How can a binder hold on to a surface where greasy and charged side chains lie side by side? The site on this target, an HPt domain-containing protein from Bacteroidia, was mostly helical, mixing hydrophobic residues that favor burial with polar ones that need partners once water is displaced.

The target sequence: MAYTDLNYLRNVTGGESEIIREMIELFISQIPEFSENMNNFLAEKKFLELGKEAHKAKSSVLVVGMEQLAKDLKTLQLLTLDGKGEETYADYVKEFDKQCNAAVDELKLELEKL

The starting design, an 89-residue minibinder: HERERNRERRRETLKRLLELARDLLDDGPNLDLAYKLLRIIGRLIKELEEEIEEEEEEDEEEEEEAEEEFFSYANEYPSLIDFFRERQQ

Structure prediction before any mutation:
Amino acid sequence: MAYTDLNYLRNVTGGESEIIREMIELFISQIPEFSENMNNFLAEKKFLELGKEAHKAKSSVLVVGMEQLAKDLKTLQLLTLDGKGEETYADYVKEFDKQCNAAVDELKLELEKL
Amino acid sequence: HERERNRERRRETLKRLLELARDLLDDGPNLDLAYKLLRIIGRLIKELEEEIEEEEEEDEEEEEEAEEEFFSYANEYPSLIDFFRERQQ
């Protein structure tokens, strides 16, 4: 898998397919909401809310093993708290959308294997 | 033996899910994920309770069958019944 790593999820669930399915389905269901919220906050220049959404999304992407994206979301959160790096926020959100869309495609294939 | 290993694996799963749920509640805002974990934990606890009850019922059935088999044999050999009756006090 290019974007996700389910080793953590398999470990924490004891490999139980029903639980893995439920966790993956929750992730897939959350991504449209994260994406819509981040893009709206960015466009409306609500940068503290953008950082709060990045913090929330960090938890979800970690469950499916997207560790570098989780680090990037933490960095975005900290930048918004400090009021710094505003010129980079759009790139963070664009990269979030790109990686999560690819992760959703990967995870839908994993669901078929369960 | 297989049931015993499955119960132990489920207990380990419960511990790991509880740790994750605690970390999510301590760290913040993804309450939807934390809530989902708590529902899964509750369901696993209920399933574990049901498995324990089923084993207790099966153990009782095996004990009853063994008693019936013993009683059938002991009726054929009455002196053996008297021996075991004396020892059950």

All structures and binding changes here came from a computer model's assessment of predicted interfaces, and none was measured.

The binder met the target with its first two helices and the loop between them. Every edit was made to the binder, in the running best of the moment.

## Variant 1

Asp32Ala+Leu80Thr was expected to be a stronger binder. Asp32, on the second helix, had sat near the target's Glu33, whereas alanine only grazed the target's Leu26 and Gln30. Removing that repulsion plausibly helped, since position 80 made no lasting contact, although neither edit was tested alone. Both were carried forward.

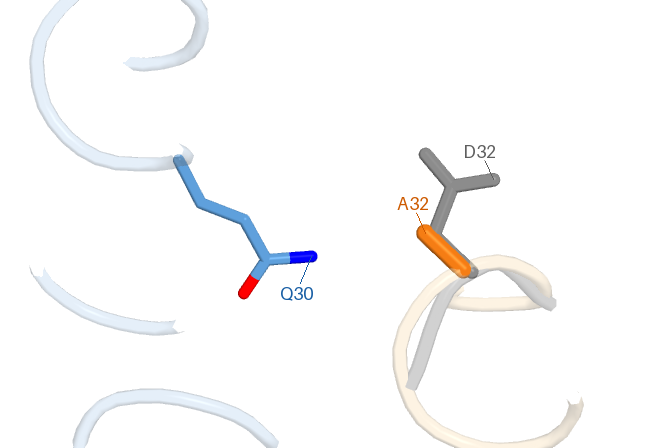
Asp32Ala beside the target's Gln30, with the old side chain gray, the new one orange and target residues blue. The close-ups each come from a single predicted structure, whose polar contacts are dashed; the text follows the consensus of the predictions, so the two can differ.

## Variant 2

Arg16Asn+Glu61Gln+Gln88Ala left predicted binding about unchanged and was not kept. On the first helix, asparagine preserved Arg16's contact with the target's Val12 but lost its hydrogen bonds to Asn11, suggesting these were dispensable. The other positions lay outside the interface.

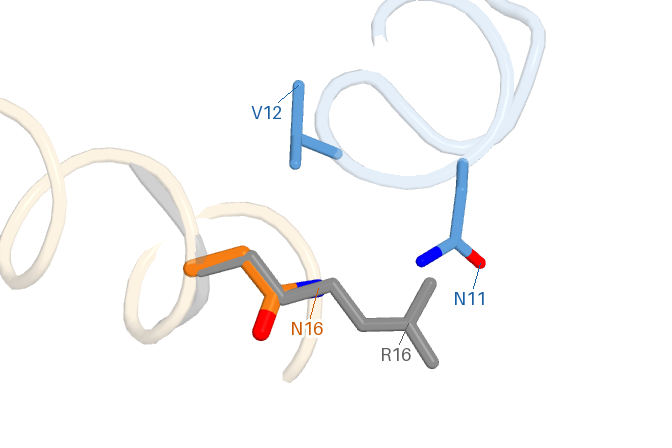
Arg16Asn with the target's Asn11 and Val12.

## Variant 3

With Arg10Gln+Leu24Phe+Arg43Lys+Leu44Ile, a far weaker binder was expected. No reliable complex emerged, so the cause was unclear. Arg10 and Arg43 had formed salt bridges to the target's Glu16 and Glu22, while Leu44 had rested on its Ile19 and Leu24 had brushed its Ser59.

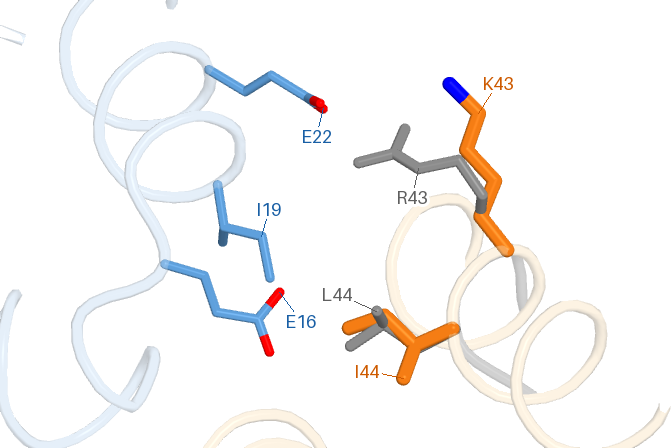
Arg43Lys and Leu44Ile, laid onto the earlier pose, with the target's Glu16, Ile19 and Glu22.

## Variant 4

Lys36Pro+Arg43Glu was expected to bind far more weakly. These second-helix residues both lost their salt bridges to the target's Glu22, though proline still touched its Leu26. Proline disrupts helices and glutamate repels glutamate, so either edit could have hurt.

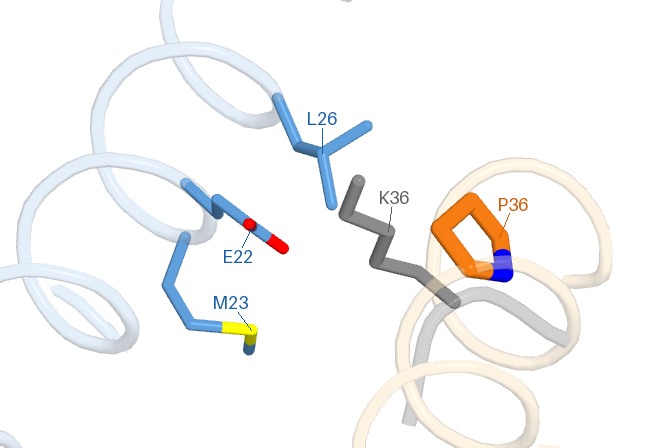
Lys36Pro with the target's Glu22, Met23 and Leu26.

## Variant 5

The prediction for Leu24Glu+Pro29Lys+Arg43Leu was a far weaker binder, with no dependable placement. In the loop, Pro29 had leaned on the target's His55 and Lys56, where another lysine might be repelled. Leucine could not replace Arg43's salt bridge.

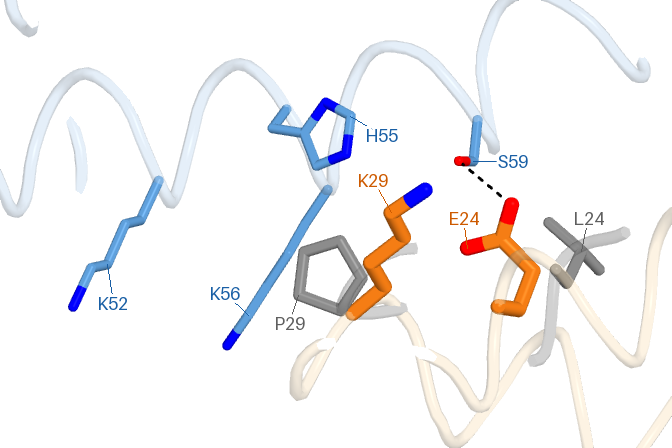
Pro29Lys and Leu24Glu with the target's Lys52, His55, Lys56 and Ser59.

## Variant 6

Leu33Tyr+Ile40Gln was expected to be a far weaker binder. Leu33 had nestled against the target's Leu26 and Ser59; tyrosine reached Met23, Leu26, Gln30, Ser60 and Val63, hydrogen bonding to the Met23 backbone. Glutamine kept Ile40's neighbors, but the binder's Arg43 lost its salt bridge. Perhaps the ring crowded the interface, or glutamine was too polar for the target's Ile19.

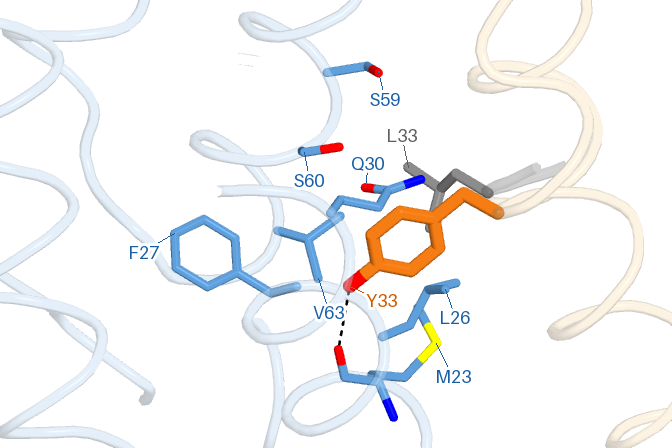
Leu33Tyr among the target's Met23, Leu26, Gln30, Ser60 and Val63.

## Variant 7

For Arg16Tyr+Leu33Asp+Ile40Leu, far weaker binding was expected, and the binder could not be placed with confidence. Leu33 had covered the target's hydrophobic Leu26, so burying a charge there was one plausible cost among these edits.

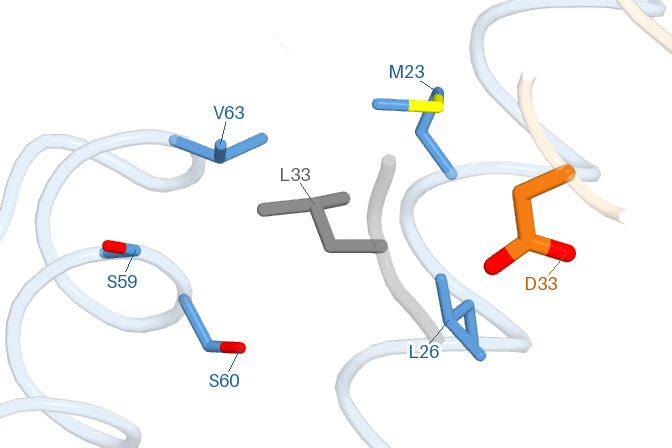
Leu33Asp, laid onto the earlier pose, with the target's Met23, Leu26 and Ser59.

## Variant 8

Pro29Trp+Asn30Tyr was expected to make a far weaker binder, and its position was uncertain. The loop's Asn30 had hydrogen bonded to the target's Gln30, Ser60 and Lys56 backbone. Bulky rings probably could not reproduce that close polar fit.

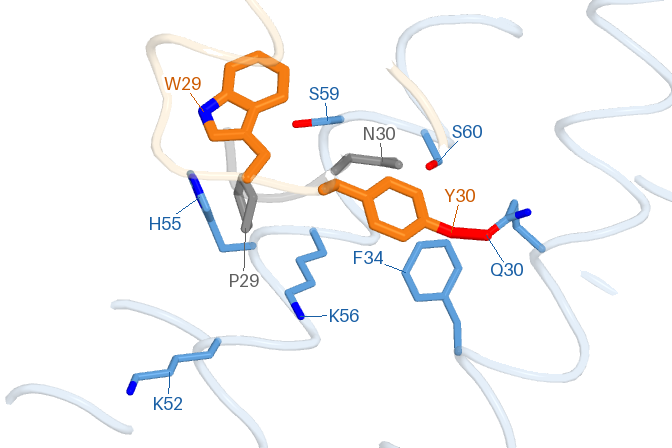
Asn30Tyr and Pro29Trp with the target's Gln30, His55, Lys56 and Ser60.

## Variant 9

From Arg10Lys+Leu20Tyr+Leu24Val, a stronger binder was expected. On the first helix, Leu20 had scarcely reached the target's Tyr8 and Val12, but tyrosine settled against both. Lys10 gave up the salt bridge to the target's Glu16, and Val24 no longer brushed its Ser59. The binder's Asp27 gained hydrogen bonds to His55 and Ser59. Fuller packing may have outweighed the lost bridge, though no edit was isolated. This became the running best.

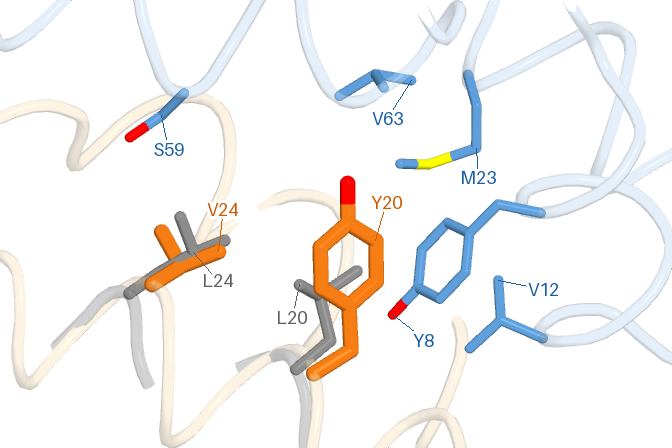
Leu20Tyr and Leu24Val with the target's Tyr8, Val12 and Ser59.

## Variant 10

Arg16Tyr+Tyr20Phe+Ile40Thr+Leu44Met was expected to be far weaker as a binder. Tyr16 lost arginine's hydrogen bond to the target's Asn11, Phe20 traded Val12 for Val63, and Thr40 lost Met23, while Met44 stayed on Ile19. The binder's Leu17 also left Val12, so thinner hydrophobic coverage may have been responsible.

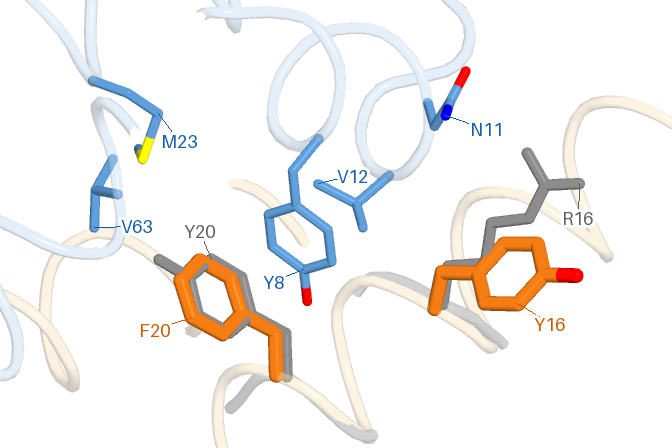
Tyr20Phe and Arg16Tyr with the target's Tyr8, Asn11, Val12 and Val63.

## Variant 11

Pro29His+Leu37Trp gave what was expected to be a far weaker binder, with no trustworthy complex. Leu37, on the second helix, had lain against the target's Met23. Tryptophan may have been too large there, though the loop edit could equally have mattered.

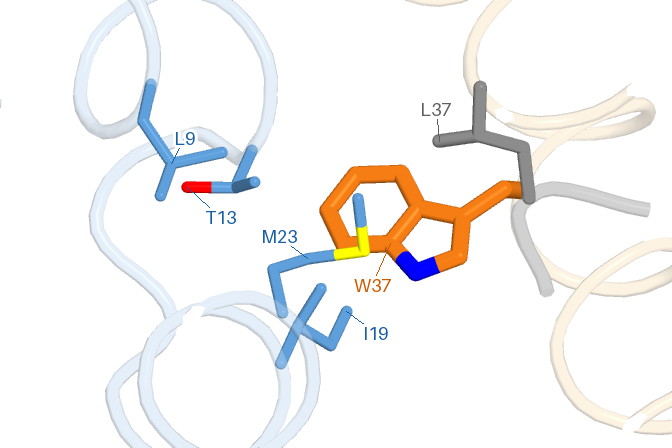
Leu37Trp with the target's Thr13, Ile19 and Met23.

## Variant 12

Even the conservative Leu33Phe+Ile40Leu was expected to bind far more weakly, and no convincing arrangement appeared. Leu33 had fitted among the target's Leu26, Ser59 and Val63, and Ile40 against Ile19 and Met23. Both replacements were hydrophobic, suggesting that shape mattered too.

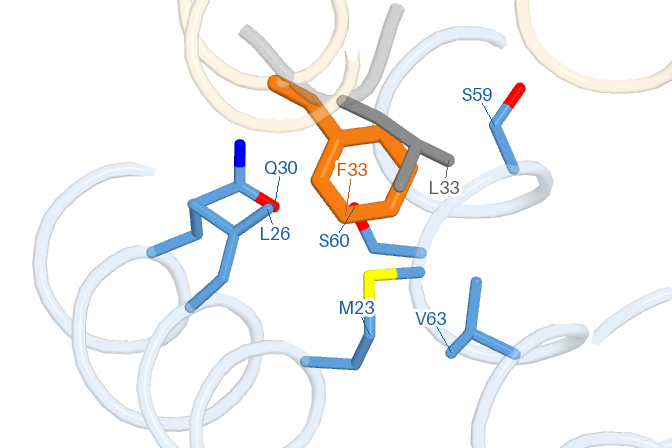
Leu33Phe with the target's Leu26, Ser59 and Val63.

## Variant 13

For Pro29Thr+Ile40Trp, the expectation was a far weaker binder, without a reliable binding position. Tryptophan might have overfilled Ile40's place beside the target's Ile19 and Met23, but the loop had changed as well.

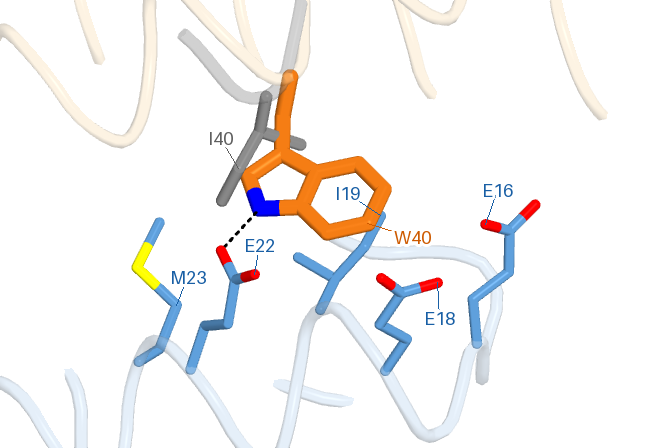
Ile40Trp with the target's Ile19, Glu22 and Met23.

## Variant 14

Arg16His+Pro29Val was expected to be a far weaker binder, and its placement was unresolved. Arg16 had touched the target's Asn11 and Val12, and Pro29 its His55 and Lys56. Since asparagine had been tolerated at position 16, those contacts did not readily explain the drop.

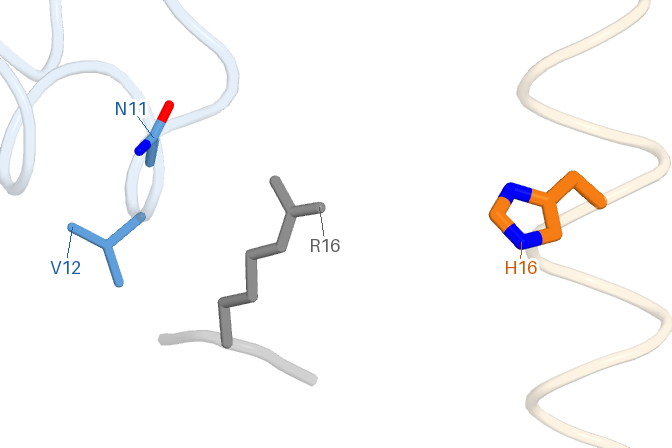
Arg16His, laid onto the earlier pose, with the target's Asn11 and Val12.

## Variant 15

Asp27Glu+Pro29Leu+Ile40Ser made for far weaker expected binding. The longer glutamate lost Asp27's hydrogen bonds to the target's His55 and Ser59, and serine lost Met23. Leu29 kept proline's contacts and added the target's Lys52, but the binder's Asn30 lost its bond to the Lys56 backbone. Disturbed geometry around the loop probably contributed.

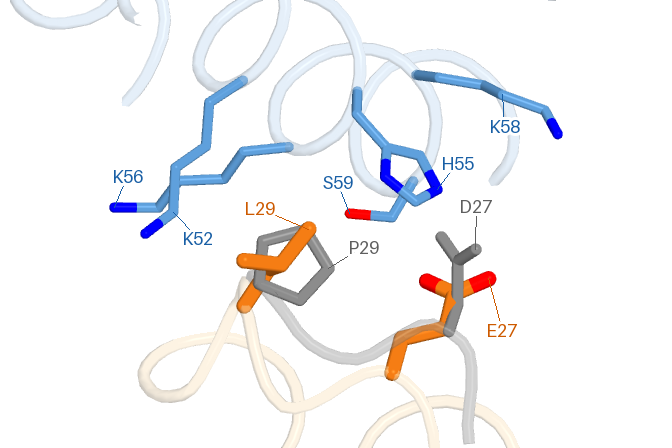
Pro29Leu and Asp27Glu with the target's Lys52, His55, Lys56 and Ser59.

## Variant 16

Glu12Gln+Leu14Ile+Pro29Gly+Glu55Asp was expected to be a stronger binder. Only position 29 touched the target, and glycine merely grazed Lys56 where proline had pressed on His55 and Lys56. Contacts alone did not explain the gain; glycine may have let the loop relax, or the other edits may have acted indirectly. All were carried forward.

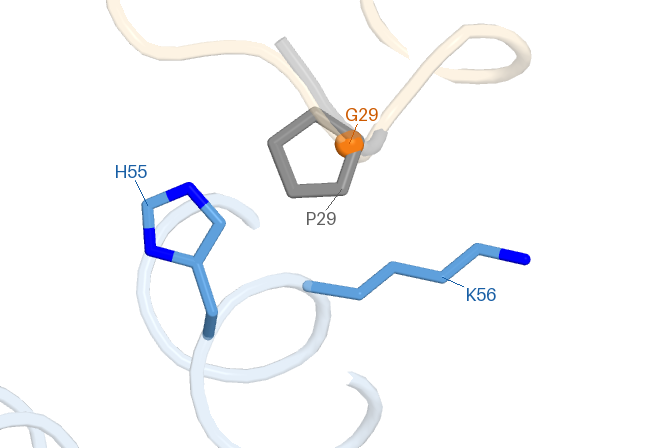
Pro29Gly with the target's His55 and Lys56.

## Variant 17

With Arg16His+Tyr20Asp, the design was expected to be a far weaker binder. Histidine lost the hydrogen bond to the target's Asn11 and hardly reached Val12. Asp20 hydrogen bonded to the target's Tyr8 but left Val12, and the binder's Glu47 came near the like-charged Glu16. The new bond apparently could not repay the lost packing.

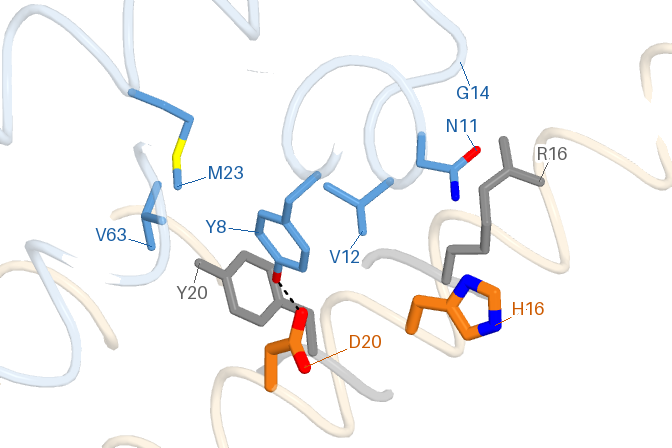
Tyr20Asp and Arg16His with the target's Tyr8, Asn11 and Val12.

## Variant 18

Leu17Val+Asn30Gln+Leu33Phe+Arg43Tyr was expected to bind far more weakly, with no credible complex to inspect. The edits put at risk the packing on the target's Val12 and Leu26, the loop's hydrogen bonds and a salt bridge to Glu22, so no single cause could be assigned.

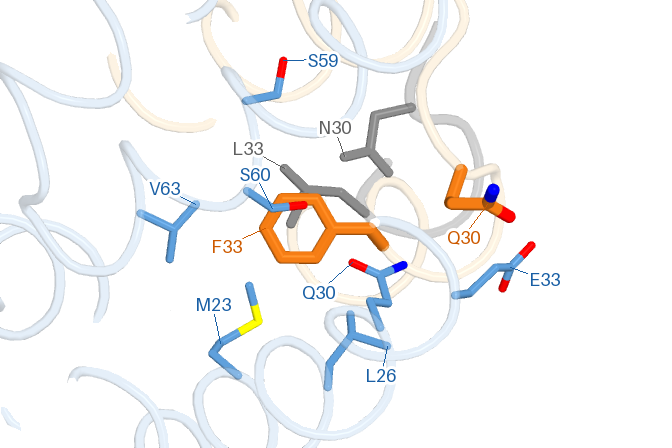
Leu33Phe and Asn30Gln with the target's Leu26, Gln30, Ser59 and Ser60.

## What the predictions favored

The best design was variant 16, which included the edits of variants 1 and 9. It had a confidently modelled interface and was expected to be a far stronger binder than the start.

Its sequence: HERERNRERKRQTIKRLLEYARDVLDDGGNLALAYKLLRIIGRLIKELEEEIEEDEEEDEEEEEEAEEEFFSYANEYPSTIDFFRERQQ

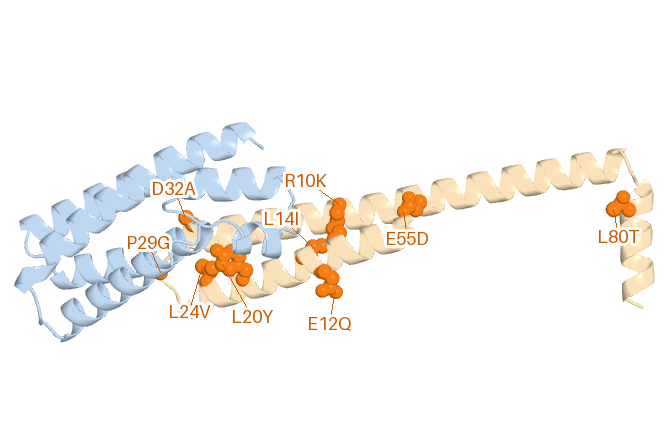
The final complex, with the target pale blue, the binder pale orange and side chains differing from the start as orange spheres.

The predictions favored aliphatic side chains at binder positions 33, 37, 40 and 44, covering the target's Ile19, Met23, Leu26 and Val63, with Leu17 on its Val12 and Tyr20 across Tyr8 and Val12. They favored short polar residues around the loop: Asp27 engaging the target's His55, Lys58 and Ser59, and Asn30 bonding to Gln30, Ser60 and the Lys56 backbone, with glycine at binder position 29. Positive charges at positions 36 and 43 suited the target's Glu22.

Because edits came in groups, the cautions were inferences. The predictions argued against acid at binder position 32, rings or polar groups at 33, 37 and 40, larger residues in the loop, and giving up the salt bridges to Glu22.